The target is the small ribosomal subunit protein bS6 from Gammaproteobacteria: MRHYEIVFLVHPDQSEQVPAMIERYRTAIESRDGTIHRLEDWGRRQLEYPINKVHKAHYVMMNIECDKEALEEITTAFRFNDAVIRNLVITRKAAITEASPLARPAKEERPAAPAPAPVADAPAAKETAATEG

The starting binder is an antibody Fv, a heavy-chain and a light-chain variable domain, each numbered sequentially: VH: QVQLVQSGAEMKKPGASVKVSCKASGYTFRSSYMHWVRQAPGQGLEWMGWIFPKKGRTNYAQKFQDWVTMTRDTSINTAYMELRLRSDDTAVYYCARLYVTIDFQFLPDWGQGTLVTVSS VL: DIQMTQSPSFLSASVGDRVTITCRASQGIGNDLAWYQQKPGKAPKLLIYAASSLYRGVPSRFGGSGSGTEFTLTISSLQPEDFATYYCQQNYSTPWTFGPGTKVEIK

Co-folded model of the target and the binder:
Amino acid sequence: MRHYEIVFLVHPDQSEQVPAMIERYRTAIESRDGTIHRLEDWGRRQLEYPINKVHKAHYVMMNIECDKEALEEITTAFRFNDAVIRNLVITRKAAITEASPLARPAKEERPAAPAPAPVADAPAAKETAATEG
Amino acid sequence: QVQLVQSGAEMKKPGASVKVSCKASGYTFRSSYMHWVRQAPGQGLEWMGWIFPKKGRTNYAQKFQDWVTMTRDTSINTAYMELRLRSDDTAVYYCARLYVTIDFQFLPDWGQGTLVTVSS
Amino acid sequence: DIQMTQSPSFLSASVGDRVTITCRASQGIGNDLAWYQQKPGKAPKLLIYAASSLYRGVPSRFGGSGSGTEFTLTISSLQPEDFATYYCQQNYSTPWTFGPGTKVEIK
Repeated sequence: MRHYEIVFLVHPDQSEQVPAMIERYRTAIESRDGTIHRLEDWGRRQLEYPINKVHKAHYVMMNIECDKEALEEITTAFRFNDAVIRNLVITRKAAITEASPLARPAKEERPAAPAPAPVADAPAAKETAATEG
Repeated sequence: QVQLVQSGAEMKKPGASVKVSCKASGYTFRSSYMHWVRQAPGQGLEWMGWIFPKKGRTNYAQKFQDWVTMTRDTSINTAYMELRLRSDDTAVYYCARLYVTIDFQFLPDWGQGTLVTVSS
Repeated sequence: DIQMTQSPSFLSASVGDRVTITCRASQGIGNDLAWYQQKPGKAPKLLIYAASSLYRGVPSRFGGSGSGTEFTLTISSLQPEDFATYYCQQNYSTPWTFGPGTKVEIK
């Protein structure tokens, strides 16, 4: 088992798929006796330079502990998933559990309606589900 | 060869609880998600939730959130589903093992089902 | 929640017929769709996963296709043992949801 930091970029047109992708990756990693020590959804962000004529991407970062076979499966899945336009994998010495400086990134939201129940749209509900997931 | 063997049929009254067991063999129980699915007589399949045995972490369909408790005992490779019963909870309750990769997931192995009858 | 529908609800066909069952998701689910067969008094049996992949031990007369919101299960030459109810199921996001089922009877 080794520690990895993975950042993957999702095409903005497939941004709605990101919660399901996160749950799939968590389930698959944990089913191979791996661990997700940190996972952060950084939302849509402007790219410094376009990738295949795309100017924004939905960023997701995770710190995982898994064997090399599981890592190869993950990186192979990124390569063959048209929604994933870039990924970066960094080997780490230890688990990273502390929130990054980007832990609550600006994500693309609908224009705010005044006074809806904050909990219904609140990131806390999604973060609670991801923590349990 | 994966096997999931469930406890026997139960008859209960509304307001009682039932605890259905699912004993697993032929795979690494603690590392595989266990799902629970029910089927009312003459009706379709309804997903209830899952448990991850290694950590005891659960995810329940919102309809069952205040009524179901999923647990496990990894020392005997057994998952449990406990439900506080209402009159419309008569159904066959199934456990099913998750097979998952990054690319896909499915339920290849199912228990034989446990009929729970709720009658006044 | 993702709603799944199936068409038809019921069909009757002869041995040797080609049978097609359709399934529709209320939103795009990629290929995260499975097909199950269920006979009376039995647990569901997995036939197809990832929309089109045949599970091991399933006869080659079964095939699946589709992606996104529309999917089909095909039985190329119906056999007497194929009378059952067929369910599609999305596993894209929780809660997982099943179609209402299609009952196939042999004439």

All structures and outcomes here are computed, not measured; each effect comes from comparing the interface scores a structure prediction model gives before and after a change.

### Step 1: heavy-chain I102W and Q105D

Problem: Both positions lie in the CDR-H3 loop. Does the heavy-chain I102W and Q105D variant represent a predicted improvement in binding to the target?

Solution: No, a large predicted regression, so the starting binder remains the working design. There, Ile102 nestles against the target's Tyr25, Ala28, Glu73, Ile74 and Ala77, while Gln105 lies against Arg24. With Trp102 and Asp105, the model no longer places either residue reliably. The bulk of tryptophan may be too much for this site, but the paired replacements cannot be judged separately.

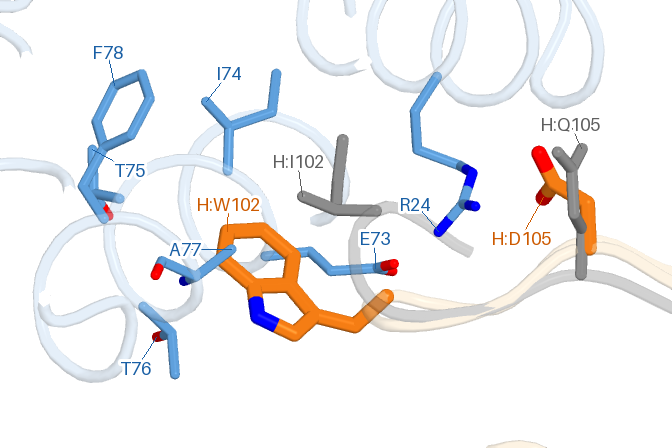
Heavy-chain I102W and Q105D laid onto the earlier pose, with old side chains gray, new ones orange, and target residues including Arg24, Glu73, Ile74 and Ala77 blue. Each close-up shows one of several predicted models, with close polar atoms joined by dashes; the text counts only contacts that most of the models share.

### Step 2: heavy-chain S31T

Problem: My colleague thinks the heavy-chain S31T variant, changed in CDR-H1, binds the target more poorly than the working design. Do the predictions agree?

Solution: No, it is predicted to bind more strongly, and Thr31 is carried forward. The binder's Ser31 makes only light contact with the target's Glu30, Ser31 and Asp33. Thr31 settles firmly against Asp33. Threonine's extra methyl group probably supplies the added contact.

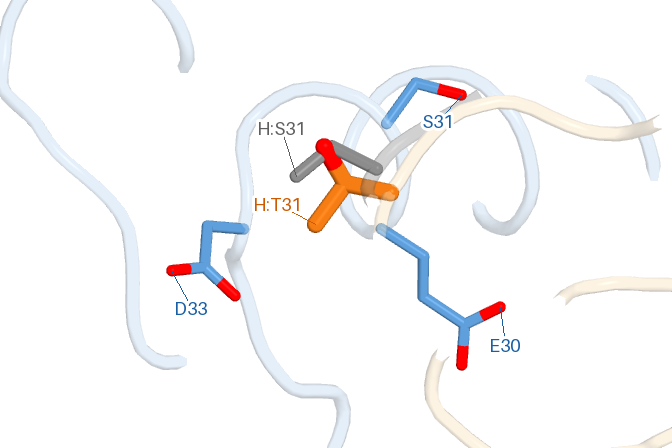
Heavy-chain S31T beside the target's Glu30, Ser31 and Asp33.

### Step 3: heavy-chain I102F and D103F

Problem: Tighter or looser predicted binding after heavy-chain I102F and D103F, neighbors in CDR-H3?

Solution: Tighter, by prediction, and both replacements join the working design. Ile102 covers the target's Tyr25, Ala28, Glu73, Ile74 and Ala77, and its backbone hydrogen-bonds to Arg24; Asp103 only grazes Arg24 and Ala77. Phe102 keeps most of that surface and adds Ile29 and Arg32. Phe103 takes over the backbone hydrogen bond and covers Thr76, Ala77 and Phe80. Two large nonpolar rings likely suit this largely nonpolar patch, though their shares of the gain are unknown.

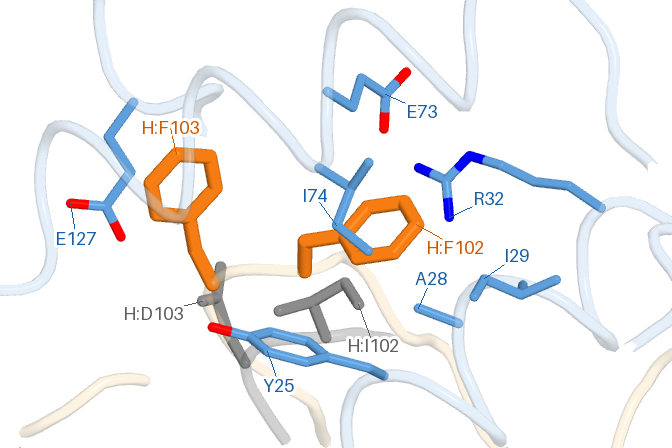
Heavy-chain I102F and D103F near target residues including Tyr25, Ala28, Ile29, Arg32 and Ile74.

### Step 4: heavy-chain F102M and light-chain R56S

Problem: Which direction does predicted binding move with heavy-chain F102M in CDR-H3 and light-chain R56S in CDR-L2?

Solution: Nowhere; the prediction stays about flat, and the working design keeps Phe102 and Arg56. Met102 still lies against the target's Tyr25, Ala28, Glu73 and Ile74. It trades Ile29 and Arg32 for Ala77 and a backbone hydrogen bond to Glu73. Light-chain Arg56 has no lasting contact, and Ser56 merely brushes Thr131. Methionine, also large and nonpolar, plausibly substitutes well for phenylalanine.

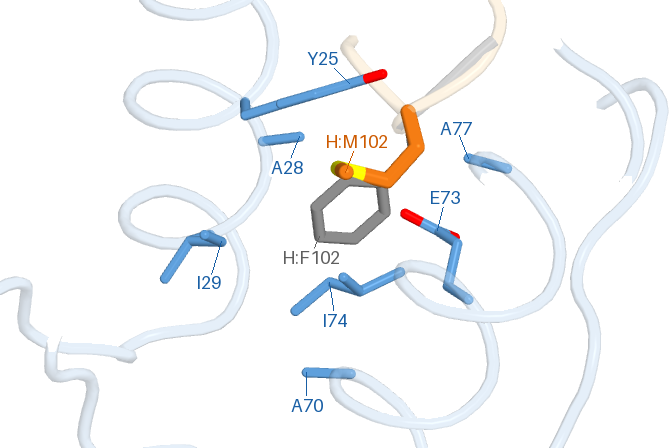
Heavy-chain F102M near target residues including Tyr25, Ala28, Glu73, Ile74 and Ala77.

### Step 5: heavy-chain Y33N

Problem: Would the heavy-chain Y33N variant, changed in CDR-H1, be predicted to outcompete the working design for the target?

Solution: No, plausibly it would lose, so Tyr33 stays. Tyr33 rests against the target's Thr27 and hydrogen-bonds to Glu30. Asn33 keeps only a faint touch on Thr27, and the hydrogen bond is gone. Asparagine is smaller and has no aromatic ring, which probably leaves it unable to do both jobs.

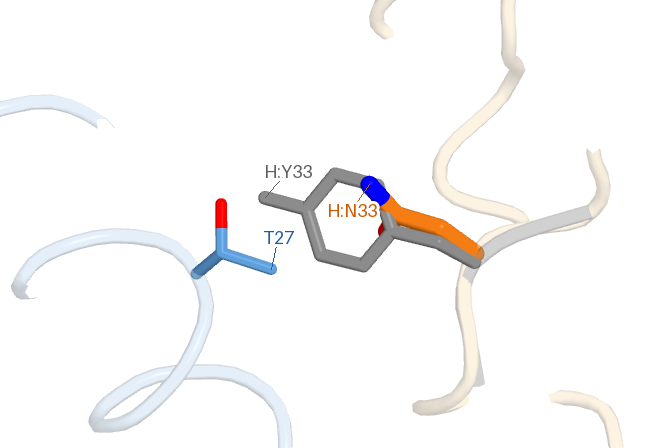
Heavy-chain Y33N beside the target's Thr27, with the old binder laid onto the new pose.

### Step 6: light-chain D32G and Y49D

Problem: Would swapping the working design for the light-chain D32G and Y49D variant, changed in CDR-L1 and the framework, improve our hit against the target, by prediction?

Solution: No, a predicted setback, and neither replacement is kept. Asp32 forms a salt bridge with the target's Arg24, which Gly32 cannot form. Light-chain Asn91's backbone hydrogen bond to Arg24 and heavy-chain Gln105's contact with it also vanish, while heavy-chain Phe102 gains a backbone hydrogen bond there. Residue 49 has no lasting target contact either way. Losing the negative charge opposite Arg24 is a likely cause, but Y49D may contribute.

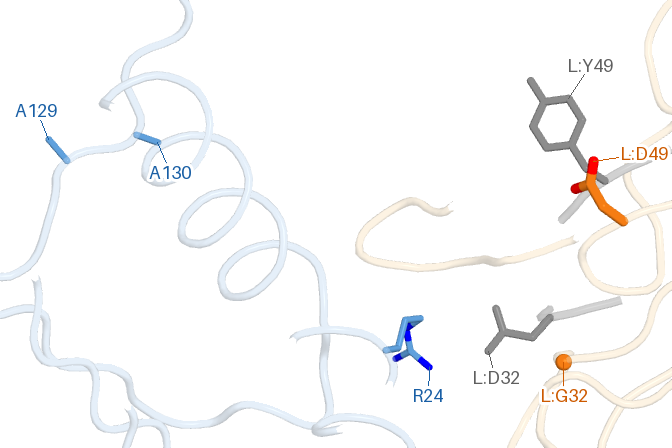
Light-chain D32G and Y49D with the target's Arg24, Ala129 and Ala130.

### Step 7: light-chain Y49I and Y55D

Problem: Does the light-chain Y49I and Y55D variant, changed in the framework and CDR-L2, represent a predicted improvement in binding to the target?

Solution: No, a predicted regression; both tyrosines stay in the working design. Neither the old residues nor the new ones make lasting contact with the target, so the contacts do not explain the loss. Nor can it be assigned to one replacement.

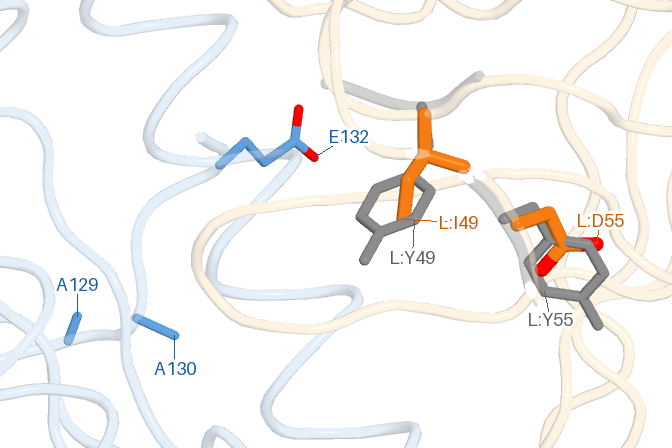
Light-chain Y49I and Y55D with the target's Ala129, Ala130 and Glu132.

### Step 8: heavy-chain T101Y and light-chain Y55N

Problem: Is my colleague right that the variant with heavy-chain T101Y in CDR-H3 and light-chain Y55N in CDR-L2 binds more poorly than the working design, by prediction?

Solution: Yes, your colleague is right, and the predicted loss is large. The working design is unchanged. Thr101 lightly touches the target's Arg24, Ala28 and Arg32; Tyr101 reaches only Gly133, and the whole pose shifts. Heavy-chain Val100 leaves Thr27 for Ser31, and Phe102 loses Tyr25 and Ala28. Gln105's side chain does gain a hydrogen bond to Arg24's backbone. Light-chain residue 55 has no lasting contact before or after. Tyrosine's size at 101 may disturb the loop, though the pairing leaves this unproven.

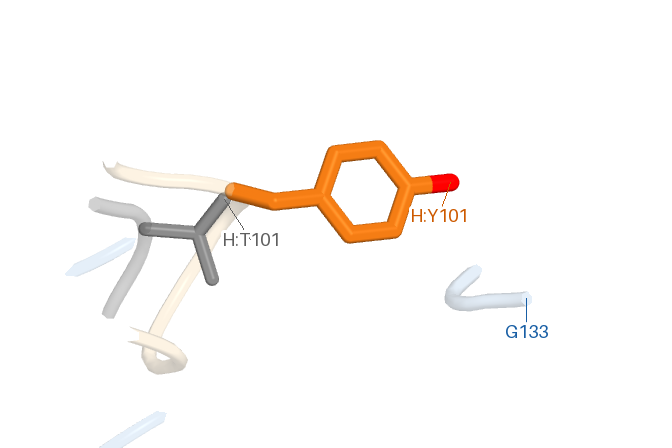
Heavy-chain T101Y and the target's Gly133, with the old binder laid onto the new pose.

### Step 9: heavy-chain Y99F and light-chain Y49W

Problem: Tighter or looser predicted binding after heavy-chain Y99F in CDR-H3 and light-chain Y49W in the framework?

Solution: Looser, by prediction, so both tyrosines remain. Neither position has lasting target contact before or after the change. Y99F removes a hydroxyl and Y49W enlarges the ring, but the contacts give no reason for the loss or any way to divide it.

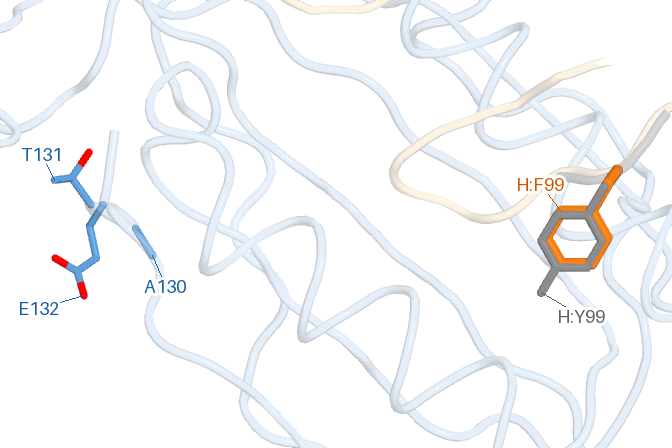
Heavy-chain Y99F with the target's Ala130, Thr131 and Glu132.

### Step 10: heavy-chain F104G

Problem: Which direction does predicted binding move with heavy-chain F104G in CDR-H3?

Solution: Downward, so the working design retains Phe104. Phe104 itself only skims the target's Arg24, and Gly104 has no lasting contact. Yet the pose shifts, and the backbone hydrogen bonds to Arg24 from heavy-chain Phe103 and light-chain Asn91 disappear. With no side chain, glycine may leave the loop less well supported.

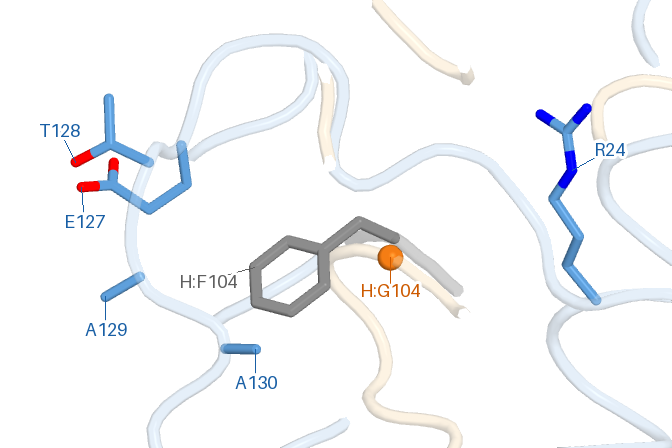
Heavy-chain F104G near target residues including Arg24, Glu127 and Thr128.

### Step 11: heavy-chain T31S and light-chain R56Y

Problem: Would the variant with heavy-chain T31S in CDR-H1 and light-chain R56Y in CDR-L2 be predicted to outcompete the working design?

Solution: No, plausibly it would lose, and Thr31 and Arg56 stay. Thr31 sits against the target's Ser31 and Asp33, whereas Ser31 on the binder touches them, and Glu30, only lightly. Light-chain residue 56 makes no lasting contact in either form. Losing threonine's methyl group probably matters, but R56Y may share the blame.

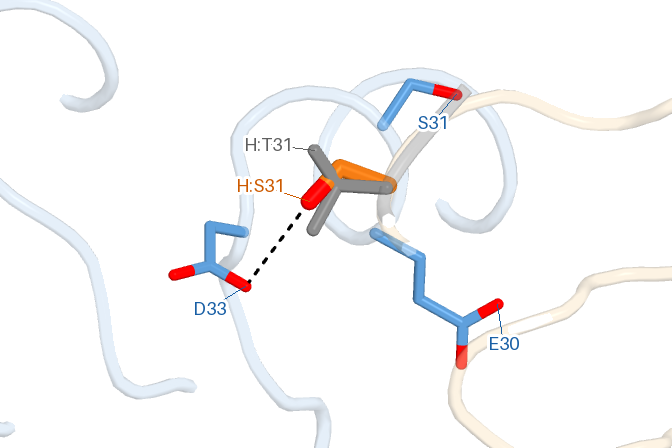
Heavy-chain T31S beside the target's Glu30, Ser31 and Asp33.

### Step 12: heavy-chain K55L and light-chain S93L

Problem: Would swapping the working design for the variant with heavy-chain K55L in CDR-H2 and light-chain S93L in CDR-L3 improve our hit, by prediction?

Solution: Yes, a predicted improvement, and both replacements are carried forward. Lys55 gives up its salt bridge with the target's Glu30, and Leu55 only grazes that residue. Ser93 lightly touches Ala20 and Glu23, while Leu93 presses against Pro19, Ala20 and Glu23. Heavy-chain Arg57 also comes near Arg26, a like charge. Leu93's nonpolar contact may outweigh the lost salt bridge, but the two effects are not separated.

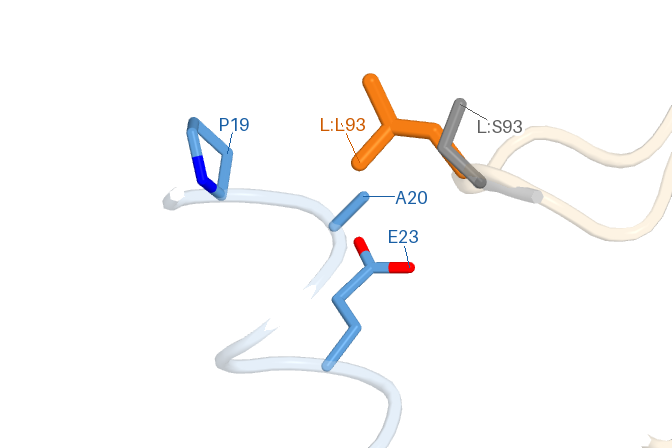
Light-chain S93L beside the target's Pro19, Ala20 and Glu23.

### Step 13: heavy-chain V100I

Problem: Does the heavy-chain V100I variant, changed in CDR-H3, represent a predicted improvement in binding to the target?

Solution: No; predicted binding is neither clearly better nor worse, and Val100 stays. Val100 lies against the target's Thr27 and Ala28. Ile100 keeps both and adds Arg24. The two side chains are both nonpolar and close in size, which probably explains the small effect.

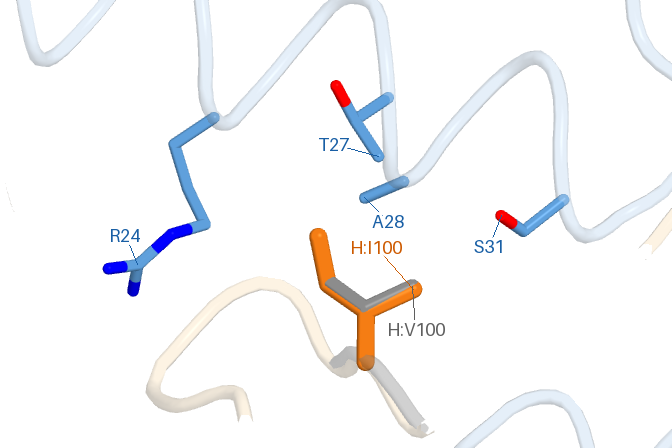
Heavy-chain V100I near the target's Arg24, Thr27, Ala28 and Ser31, with the old binder laid onto the new pose.

### Step 14: heavy-chain T31K and F103Y

Problem: My colleague expects the heavy-chain T31K and F103Y variant, changed in CDR-H1 and CDR-H3, to bind more poorly than the working design. Do the predictions agree?

Solution: No, predicted binding is comparable, and the working design keeps Thr31 and Phe103. Lys31 stays against the target's Asp33 and adds a salt bridge to it. Tyr103 keeps its backbone hydrogen bond to Arg24 and its contact with Ala77 and Phe80, but loses Thr76. The pose shifts too. A gain at one position may offset a loss at the other.

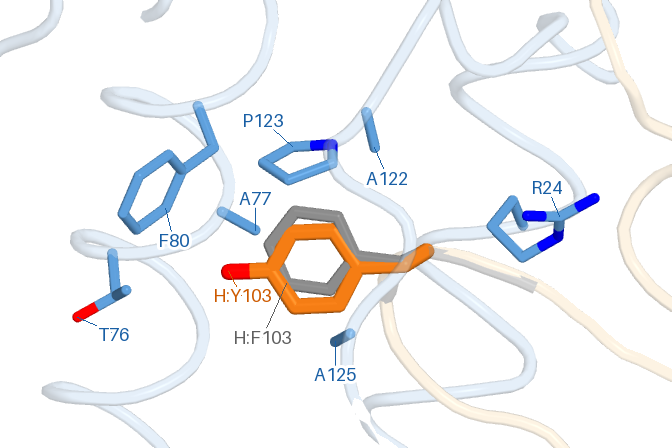
Heavy-chain F103Y near target residues including Arg24, Thr76, Ala77 and Phe80, with the old binder laid onto the new pose.

### The best design and what this target wants

The best design carries heavy-chain S31T, K55L, I102F and D103F with light-chain S93L, and is predicted to bind far better than the start: VH: QVQLVQSGAEMKKPGASVKVSCKASGYTFRTSYMHWVRQAPGQGLEWMGWIFPKLGRTNYAQKFQDWVTMTRDTSINTAYMELRLRSDDTAVYYCARLYVTFFFQFLPDWGQGTLVTVSS VL: DIQMTQSPSFLSASVGDRVTITCRASQGIGNDLAWYQQKPGKAPKLLIYAASSLYRGVPSRFGGSGSGTEFTLTISSLQPEDFATYYCQQNYLTPWTFGPGTKVEIK

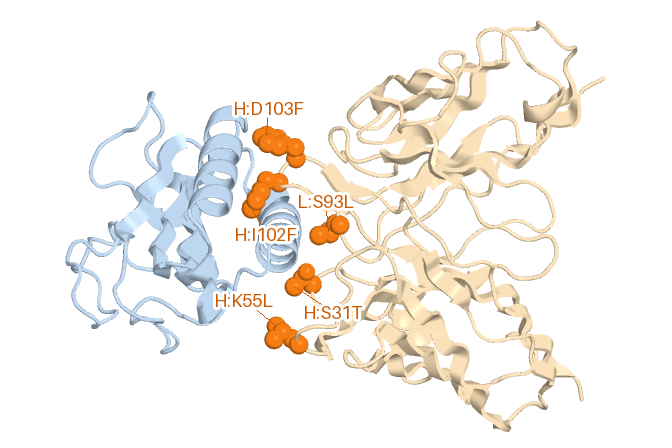
The whole final complex, with the target pale blue, the binder pale orange, and side chains that differ from the start as orange spheres.

The predictions favor a nonpolar heavy-chain CDR-H3. Position 102 wants a large, nonpolar side chain, with Phe and Met comparable; Trp fares badly, though only alongside Q105D. Position 103 suits an aromatic residue, Phe or perhaps Tyr, and position 100 accepts Val or Ile. Phe104 is worth keeping, while Tyr at 101 is a risk.

In CDR-H1, Tyr33 serves both Thr27 and Glu30 of the target. Thr31 is preferred to Ser, and Lys may do as well. Heavy-chain Arg30 and Lys54 pair with the target's Asp33, and Arg57 with Glu30, but none of these was varied. The salt bridge from Lys55 appears dispensable when Leu93 is present.

On the light chain, Leu93 probably helps by covering Pro19 and Ala20, and Asp32 probably helps by pairing with Arg24. Tyr49 and Tyr55 are best left alone: every variant that replaces either is predicted to be worse, always with a second change and without a contact to explain it.